# Mutating a minibinder against a bacterial response regulatory domain-containing protein

The target is a bacterial response regulatory domain-containing protein.

Target sequence: MPGERAMQTVLVIDDDLFVLSLVTDILQSAGFQVRTVQSPESAFQEELGTISAILCDYNMPSMNGADVLIAMRELKECNAPFIFLTGHEQLDDLIPVAIRYGAELLPKPIHPVELIRLLMKQLANVAA

Starting binder sequence: MEEYLEIYKEMMEKRGAEFLELQEKDDYYLFVFRRPDGKKVGFLQYKDEDPGDYGYVEDAEEYLN

Folding the sequences together gives this model.
Amino acid sequence: MPGERAMQTVLVIDDDLFVLSLVTDILQSAGFQVRTVQSPESAFQEELGTISAILCDYNMPSMNGADVLIAMRELKECNAPFIFLTGHEQLDDLIPVAIRYGAELLPKPIHPVELIRLLMKQLANVAA
Amino acid sequence: MEEYLEIYKEMMEKRGAEFLELQEKDDYYLFVFRRPDGKKVGFLQYKDEDPGDYGYVEDAEEYLN
């Protein structure tokens, strides 16, 4: 088991508790520590310096995932890898934001193998 | 197939979701569950892929037709 994942915490942002629970199991089974929040406001209250990566749903009631990314980069000065969970209808709108502010896109449906592979790739880039 | 269903049921029943049906399509299986809030969700398993390589579908209605 790679001990590196036990030291890495993923913040998952999604207003759907059912999804948060499922994604938590996926990530924990891969060896990550997981923190979940149901809103962007709660995400901004986290100790972001202890977060290794952010997985954020796009469609949320108060603030969409793109707004969260921008706030993380500009207001919170958080540069952790950021991955959007997004529907295909959002991709064209999100690509410029992801390039500008530094994020990856993971289209739904949620594929655990692809999620873990992308997350591992992003975390390996930071550690190097 | 039956071993996939047991895995998905364990994941879903742990969360209060109820298995509704298995639908077989030309190139994939769709395992449909109902969440406690009534929303239909599912697991999309391509026939030529390994059991762990599924897609979690947040709106199974989009795939039922």

All structures and effects on binding described here are computed, not measured, and may be mistaken.

1. R15L+R35M is expected to hurt binding severely relative to the starting design, the first parent. In the parent, binder Arg15 on helix 1 forms a salt bridge with target Asp25, hydrogen-bonds to Ser21 and lies against Phe18 and Leu22. Binder Arg35 on strand 2 pairs with target Asp16 and also touches Phe18. The mutant has no reliable placement, plausibly because hydrophobic side chains cannot replace those charged links.

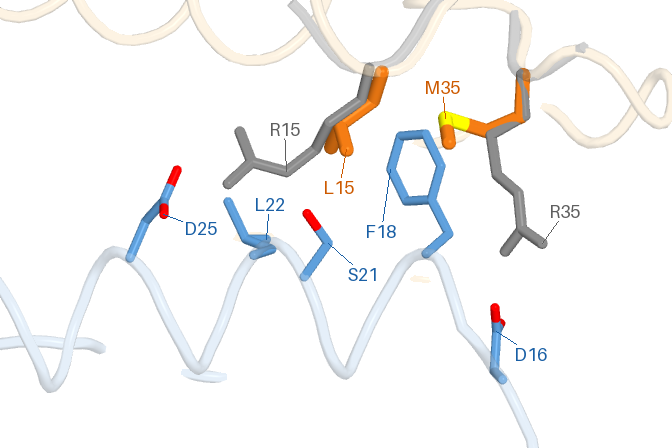
R15L+R35M is overlaid on the parent's pose near target Asp16, Phe18 and Asp25, with old side chains gray, new ones orange and target residues blue. Only one of the repeated predictions is pictured each time, with dashes for its possible hydrogen bonds; the discussion ignores those that don't recur across predictions.

2. Y56W+E58R comes out behind in the prediction. Binder Tyr56 on strand 4 rests against target Leu22 and Ile110 and shares a backbone hydrogen bond with the latter, while binder Glu58 pairs with target Lys108. Neither replacement holds a steady contact, and the binder shifts, losing its packing against target Pro109 and Val113. The larger ring, the reversed charge or both could be responsible.

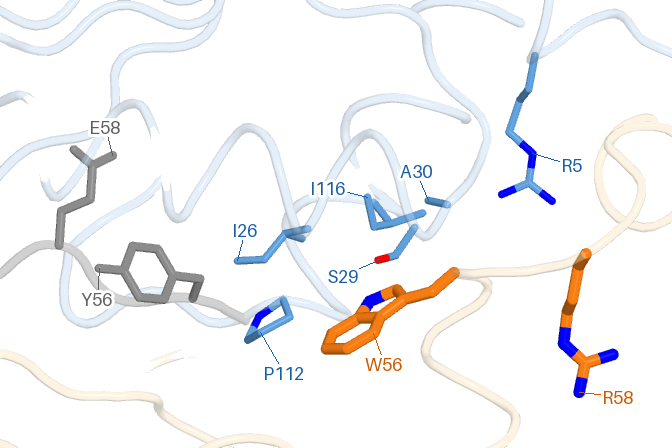
Y56W+E58R is shown with the parent overlaid on the new pose, near target Ile26, Pro112 and Ile116.

3. G55A+E58F leaves predicted binding about level, and the parent stays. Binder Ala55 meets target Pro109 and His111, which glycine only grazes. Binder Phe58 trades the salt bridge to target Lys108 for broader packing that reaches Pro109 and Ile110. Elsewhere, binder Tyr54 loses its backbone hydrogen bond to target His111, so gains and losses may cancel.

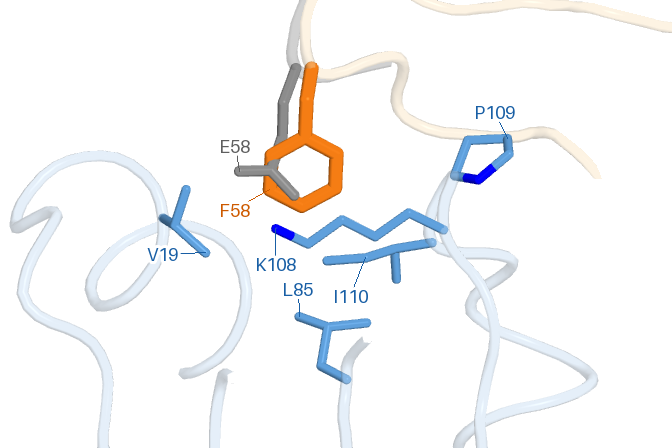
E58F is shown among target Val19, Lys108, Pro109 and Ile110.

4. K39R+V57A is predicted to boost binding, and this design becomes the parent. On binder strand 3, Lys39 has no steady partner, whereas Arg39 forms a salt bridge with target Asp16. Binder Ala57 gives up most of valine's contact with target Pro109, and the binder's Tyr54 backbone bond disappears. The new salt bridge is the likeliest benefit, although the mutations are not tested separately.

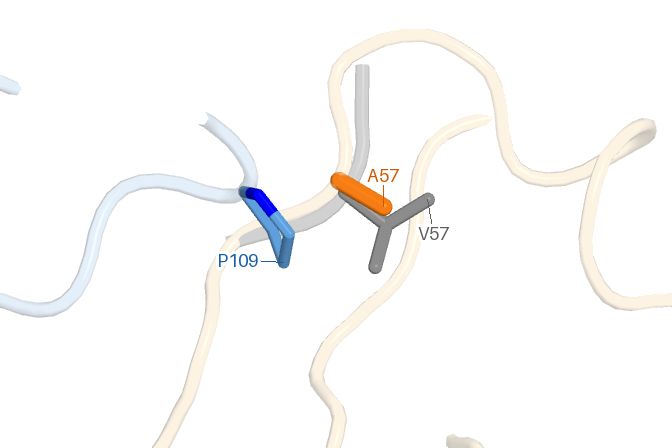
V57A is shown beside target Pro109.

5. A17K+E58N falls far behind the new parent in the prediction, with no dependable binding position. In the parent, binder loop residue Ala17 touches target Phe18, and binder Glu58 contacts target Val19 and Lys108. Lysine may be too long or too polar for the first site, while asparagine lacks the charge for the Lys108 salt bridge.

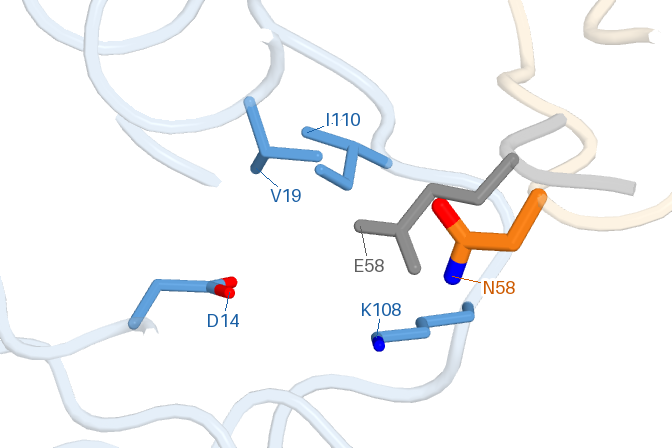
E58N is overlaid on the parent's pose near target Asp14, Val19 and Lys108.

6. R15V+Y56R is predicted to diminish binding sharply, and the complex becomes uncertain. Both original binder residues cover target Leu22. Valine cannot reproduce arginine's bonds to target Ser21 and Asp25, and Arg56 would bring a charge to the hydrophobic surface that tyrosine occupies. Either change could account for the loss.

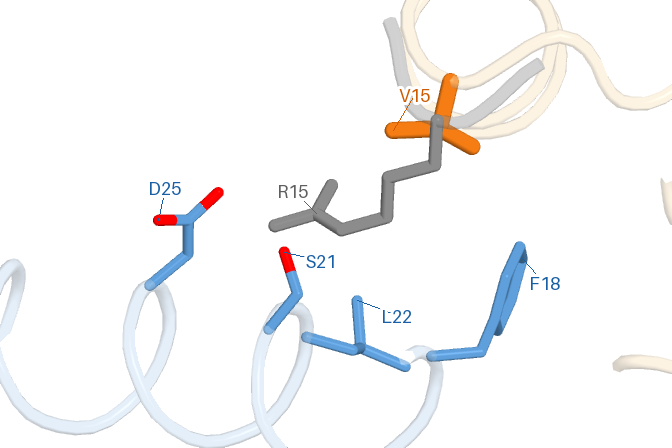
R15V is overlaid on the parent's pose beside target Phe18, Ser21, Leu22 and Asp25.

7. M12W+G55L is expected to hurt greatly. In the parent, binder Met12 on helix 1 leans on target Phe18, and binder Gly55 skims target Pro109, Ile110 and His111. Both mutations add bulk, and tryptophan may crowd the residues around Phe18, but the mutant's placement is too uncertain to show the cause.

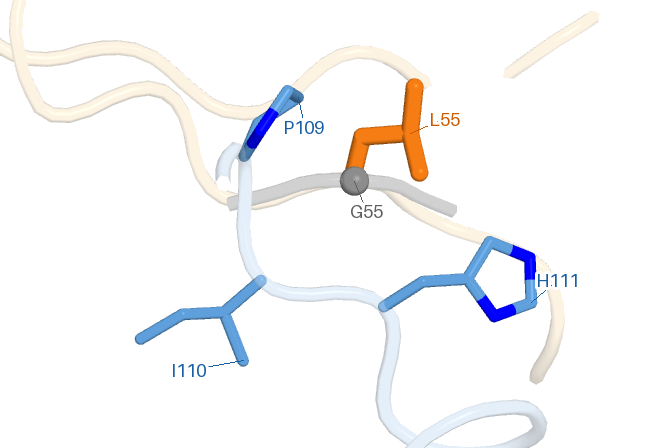
G55L is shown with target Pro109, Ile110 and His111.

8. R35M+Y56W comes out far behind in the prediction and finds no convincing pose. Methionine removes the charge that binder Arg35 offers to target Asp16. Tryptophan may fit less well than tyrosine against target Leu22 and Ile110. Each mutation has appeared in an earlier unfavorable pair, but neither is isolated.

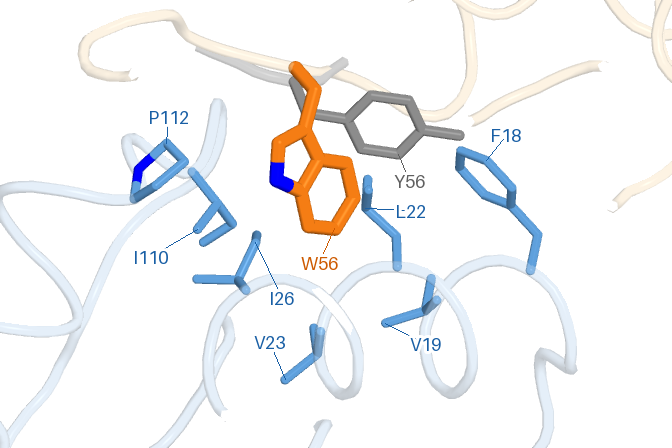
Y56W is shown among target Val19, Leu22, Ile26 and Ile110.

9. With A17M+Y54L, predicted binding diminishes steeply. The parent's loop residues Ala17 and Tyr54 sit against target Phe18 and Pro112, respectively, while the mutant cannot be placed reliably. Aromatic rings often pack well on proline, so leucine may be a poor substitute, and methionine may need more room than alanine leaves.

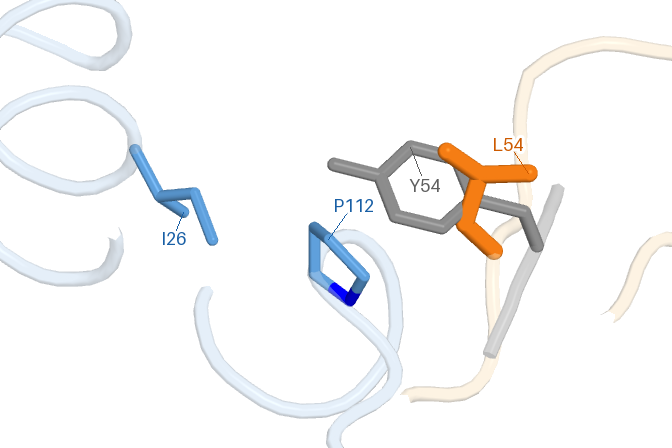
Y54L is overlaid on the parent's pose near target Ile26 and Pro112.

10. R35S+P36R is expected to hurt badly, leaving the binding position unresolved. Serine has neither the charge nor the reach that binder Arg35 uses at target Asp16 and Phe18. An arginine next door, replacing the binder loop proline that brushes Phe18, apparently does not compensate.

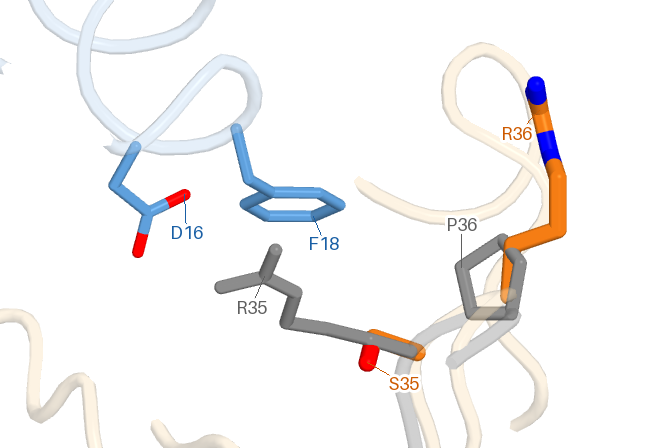
R35S+P36R is shown beside target Asp16 and Phe18.

11. R35K+Y46F lands far behind in the prediction despite its conservative chemistry. Binder Lys35 keeps the contacts with target Asp16 and Phe18, but binder Arg39 loses its own bridge to Asp16. On strand 3, Phe46 lacks tyrosine's hydroxyl and loses the hydrogen bond and most packing with target His111. These losses may outweigh the restored backbone bond from binder Tyr54.

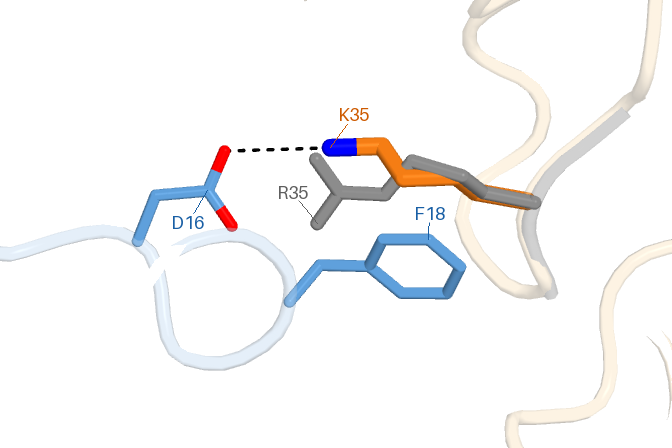
R35K is shown with target Asp16 and Phe18.

12. Y28L+G55L comes out ahead in the prediction, and both mutations pass into the parent. On strand 4, binder Leu55 turns glycine's glancing contact into packing against target Pro109 and His111. Binder Asp53 gains a hydrogen bond to His111, and binder Pro36 settles against target Phe18. Position 28 on strand 2 has no steady target contact either way, so Leu55 is the more likely contributor. This also casts suspicion on M12W in design 7.

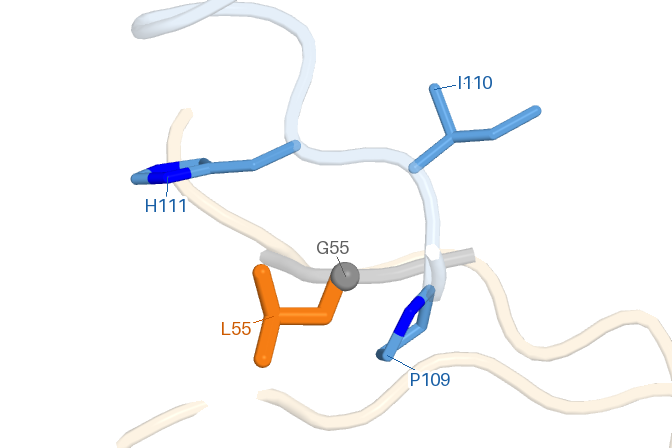
G55L is shown beside target Pro109, Ile110 and His111.

13. A17L+L55S is predicted to diminish binding greatly, with no trustworthy pose. Small, polar serine probably forfeits the packing of binder Leu55 on target Pro109 and His111. Leucine at binder position 17 also adds bulk beside target Phe18, and the two effects cannot be separated.

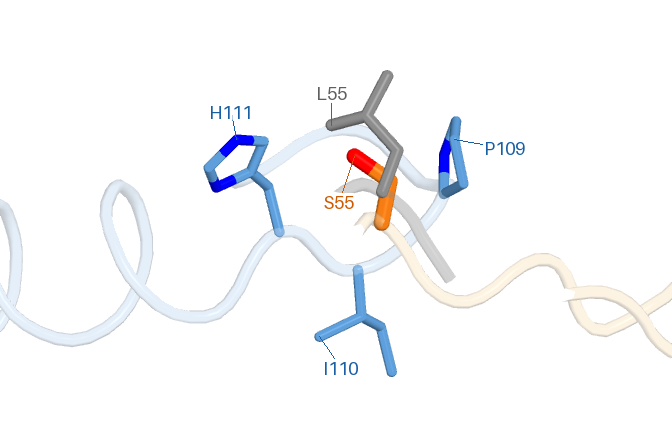
L55S is shown with target Pro109, Ile110 and His111.

14. R35E+A57G is expected to hurt severely and gives no settled complex. Glutamate replaces the attraction between binder Arg35 and target Asp16 with probable repulsion. Binder Ala57 has little contact with target Pro109 to lose, although glycine could loosen strand 4.

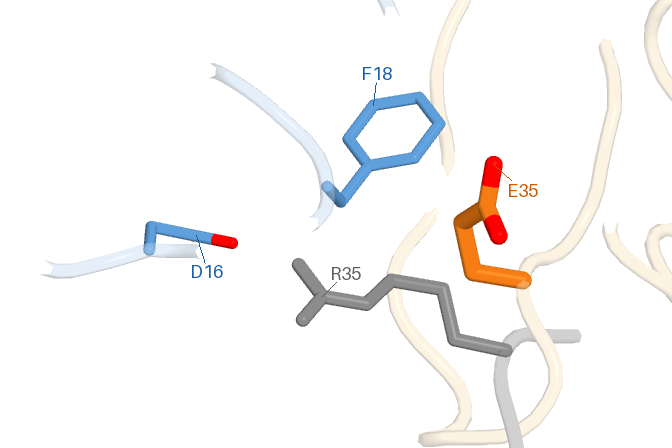
R35E is shown near target Asp16 and Phe18.

15. D53A+Y54V trails far behind in the prediction. In the parent's loop, Asp53 hydrogen-bonds to target His111 and touches Val113, while binder Tyr54 covers target Pro112. The mutant's position is uncertain, but shortening both side chains removes a hydrogen-bond partner and an aromatic surface, which could release this loop.

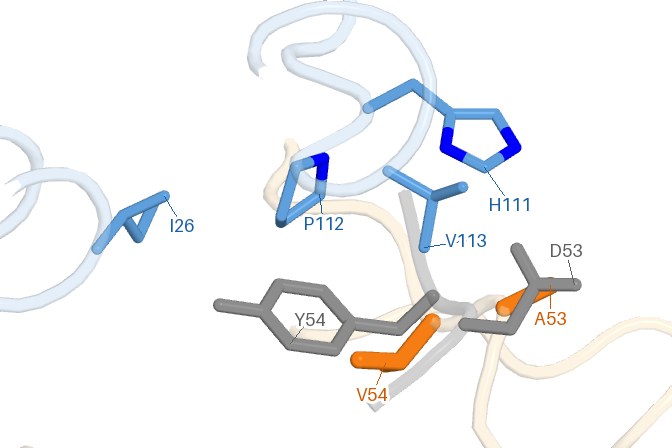
D53A+Y54V is shown with target His111, Pro112 and Val113.

16. A17I+R39M is predicted to diminish binding by a wide margin. Binder Ile17 still touches target Phe18, so a larger residue can keep that contact. Binder Met39, however, loses the salt bridge to target Asp16 and finds no other steady partner. Together with design 4, this suggests that Arg39 matters, though a cost from isoleucine remains possible.

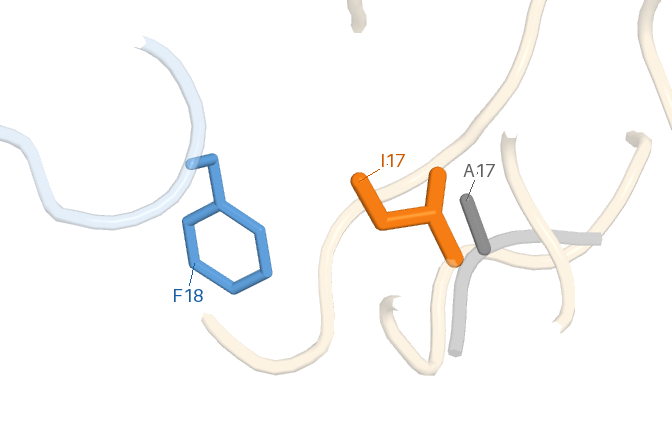
A17I is shown beside target Phe18.

17. D53E+E58S is expected to hurt substantially. Binder Glu53 keeps aspartate's charge but loses the hydrogen bond to target His111 and only grazes Val113, suggesting that length matters here. Binder Ser58 gives up both the salt bridge to target Lys108 and the packing on Val19.

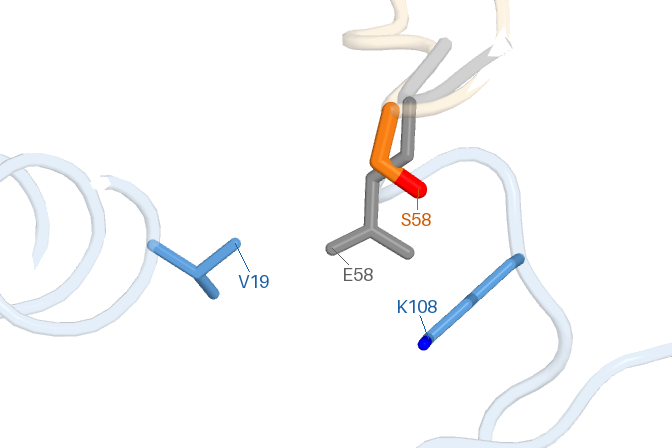
E58S is shown with target Val19 and Lys108.

18. Y8F+Y46E is expected to help, and both mutations are kept. Neither binder position, 8 on helix 1 or 46 on strand 3, holds a steady target contact in this parent or in the mutant. Elsewhere, binder Glu58 loses its packing on target Val19. The contacts do not explain the gain.

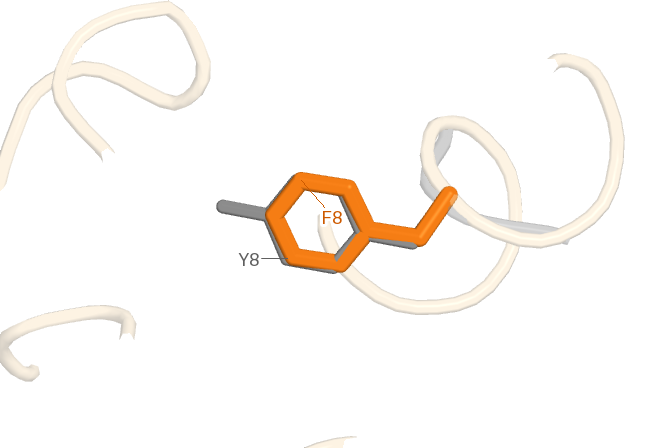
Y8F is shown with no target residue near enough to draw.

Design 18 is the best overall and comes out far ahead of the start in the prediction, with a confidently modelled interface. It carries Y8F+Y28L+K39R+Y46E+G55L+V57A.

Final binder sequence: MEEYLEIFKEMMEKRGAEFLELQEKDDLYLFVFRRPDGRKVGFLQEKDEDPGDYLYAEDAEEYLN

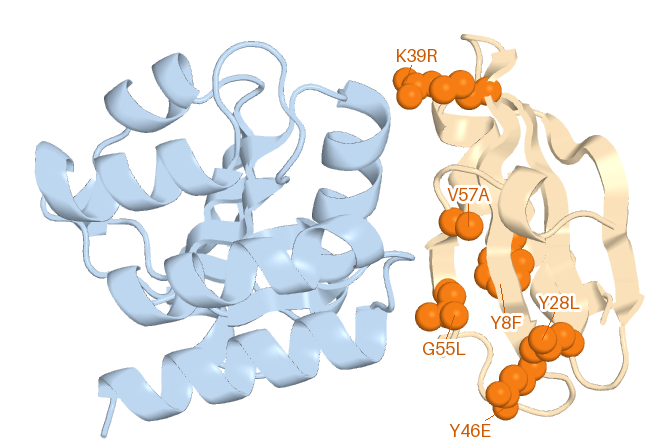
The final complex is shown with the target pale blue, the binder pale orange and side chains that differ from the start as orange spheres.

The predictions favor a binder that surrounds target Phe18 with nonpolar contact and meets the nearby acids with positive charge. Binder Met12, Ala17 and Pro36 supply the packing, together with Arg15 and Arg35. Binder Lys14 and Arg15 pair with target Asp25, Arg15 also bonds to target Ser21, and arginines at binder positions 35 and 39 share target Asp16.

Along the target stretch from Lys108 to Val113, the favored binder offers Glu58 to Lys108, a hydrophobic Leu55 to Pro109 and His111, Tyr54 to Pro112, and a short Asp53 to His111. Binder Tyr56 links the two regions by covering target Leu22 and pairing backbones with Ile110.

Because mutations come in pairs, individual preferences remain inferences. The predictions argue against replacing the interface arginines, putting tryptophan at binder position 12 or 56, enlarging Ala17, trimming Tyr54, or removing the charge at position 58 without adding packing in return.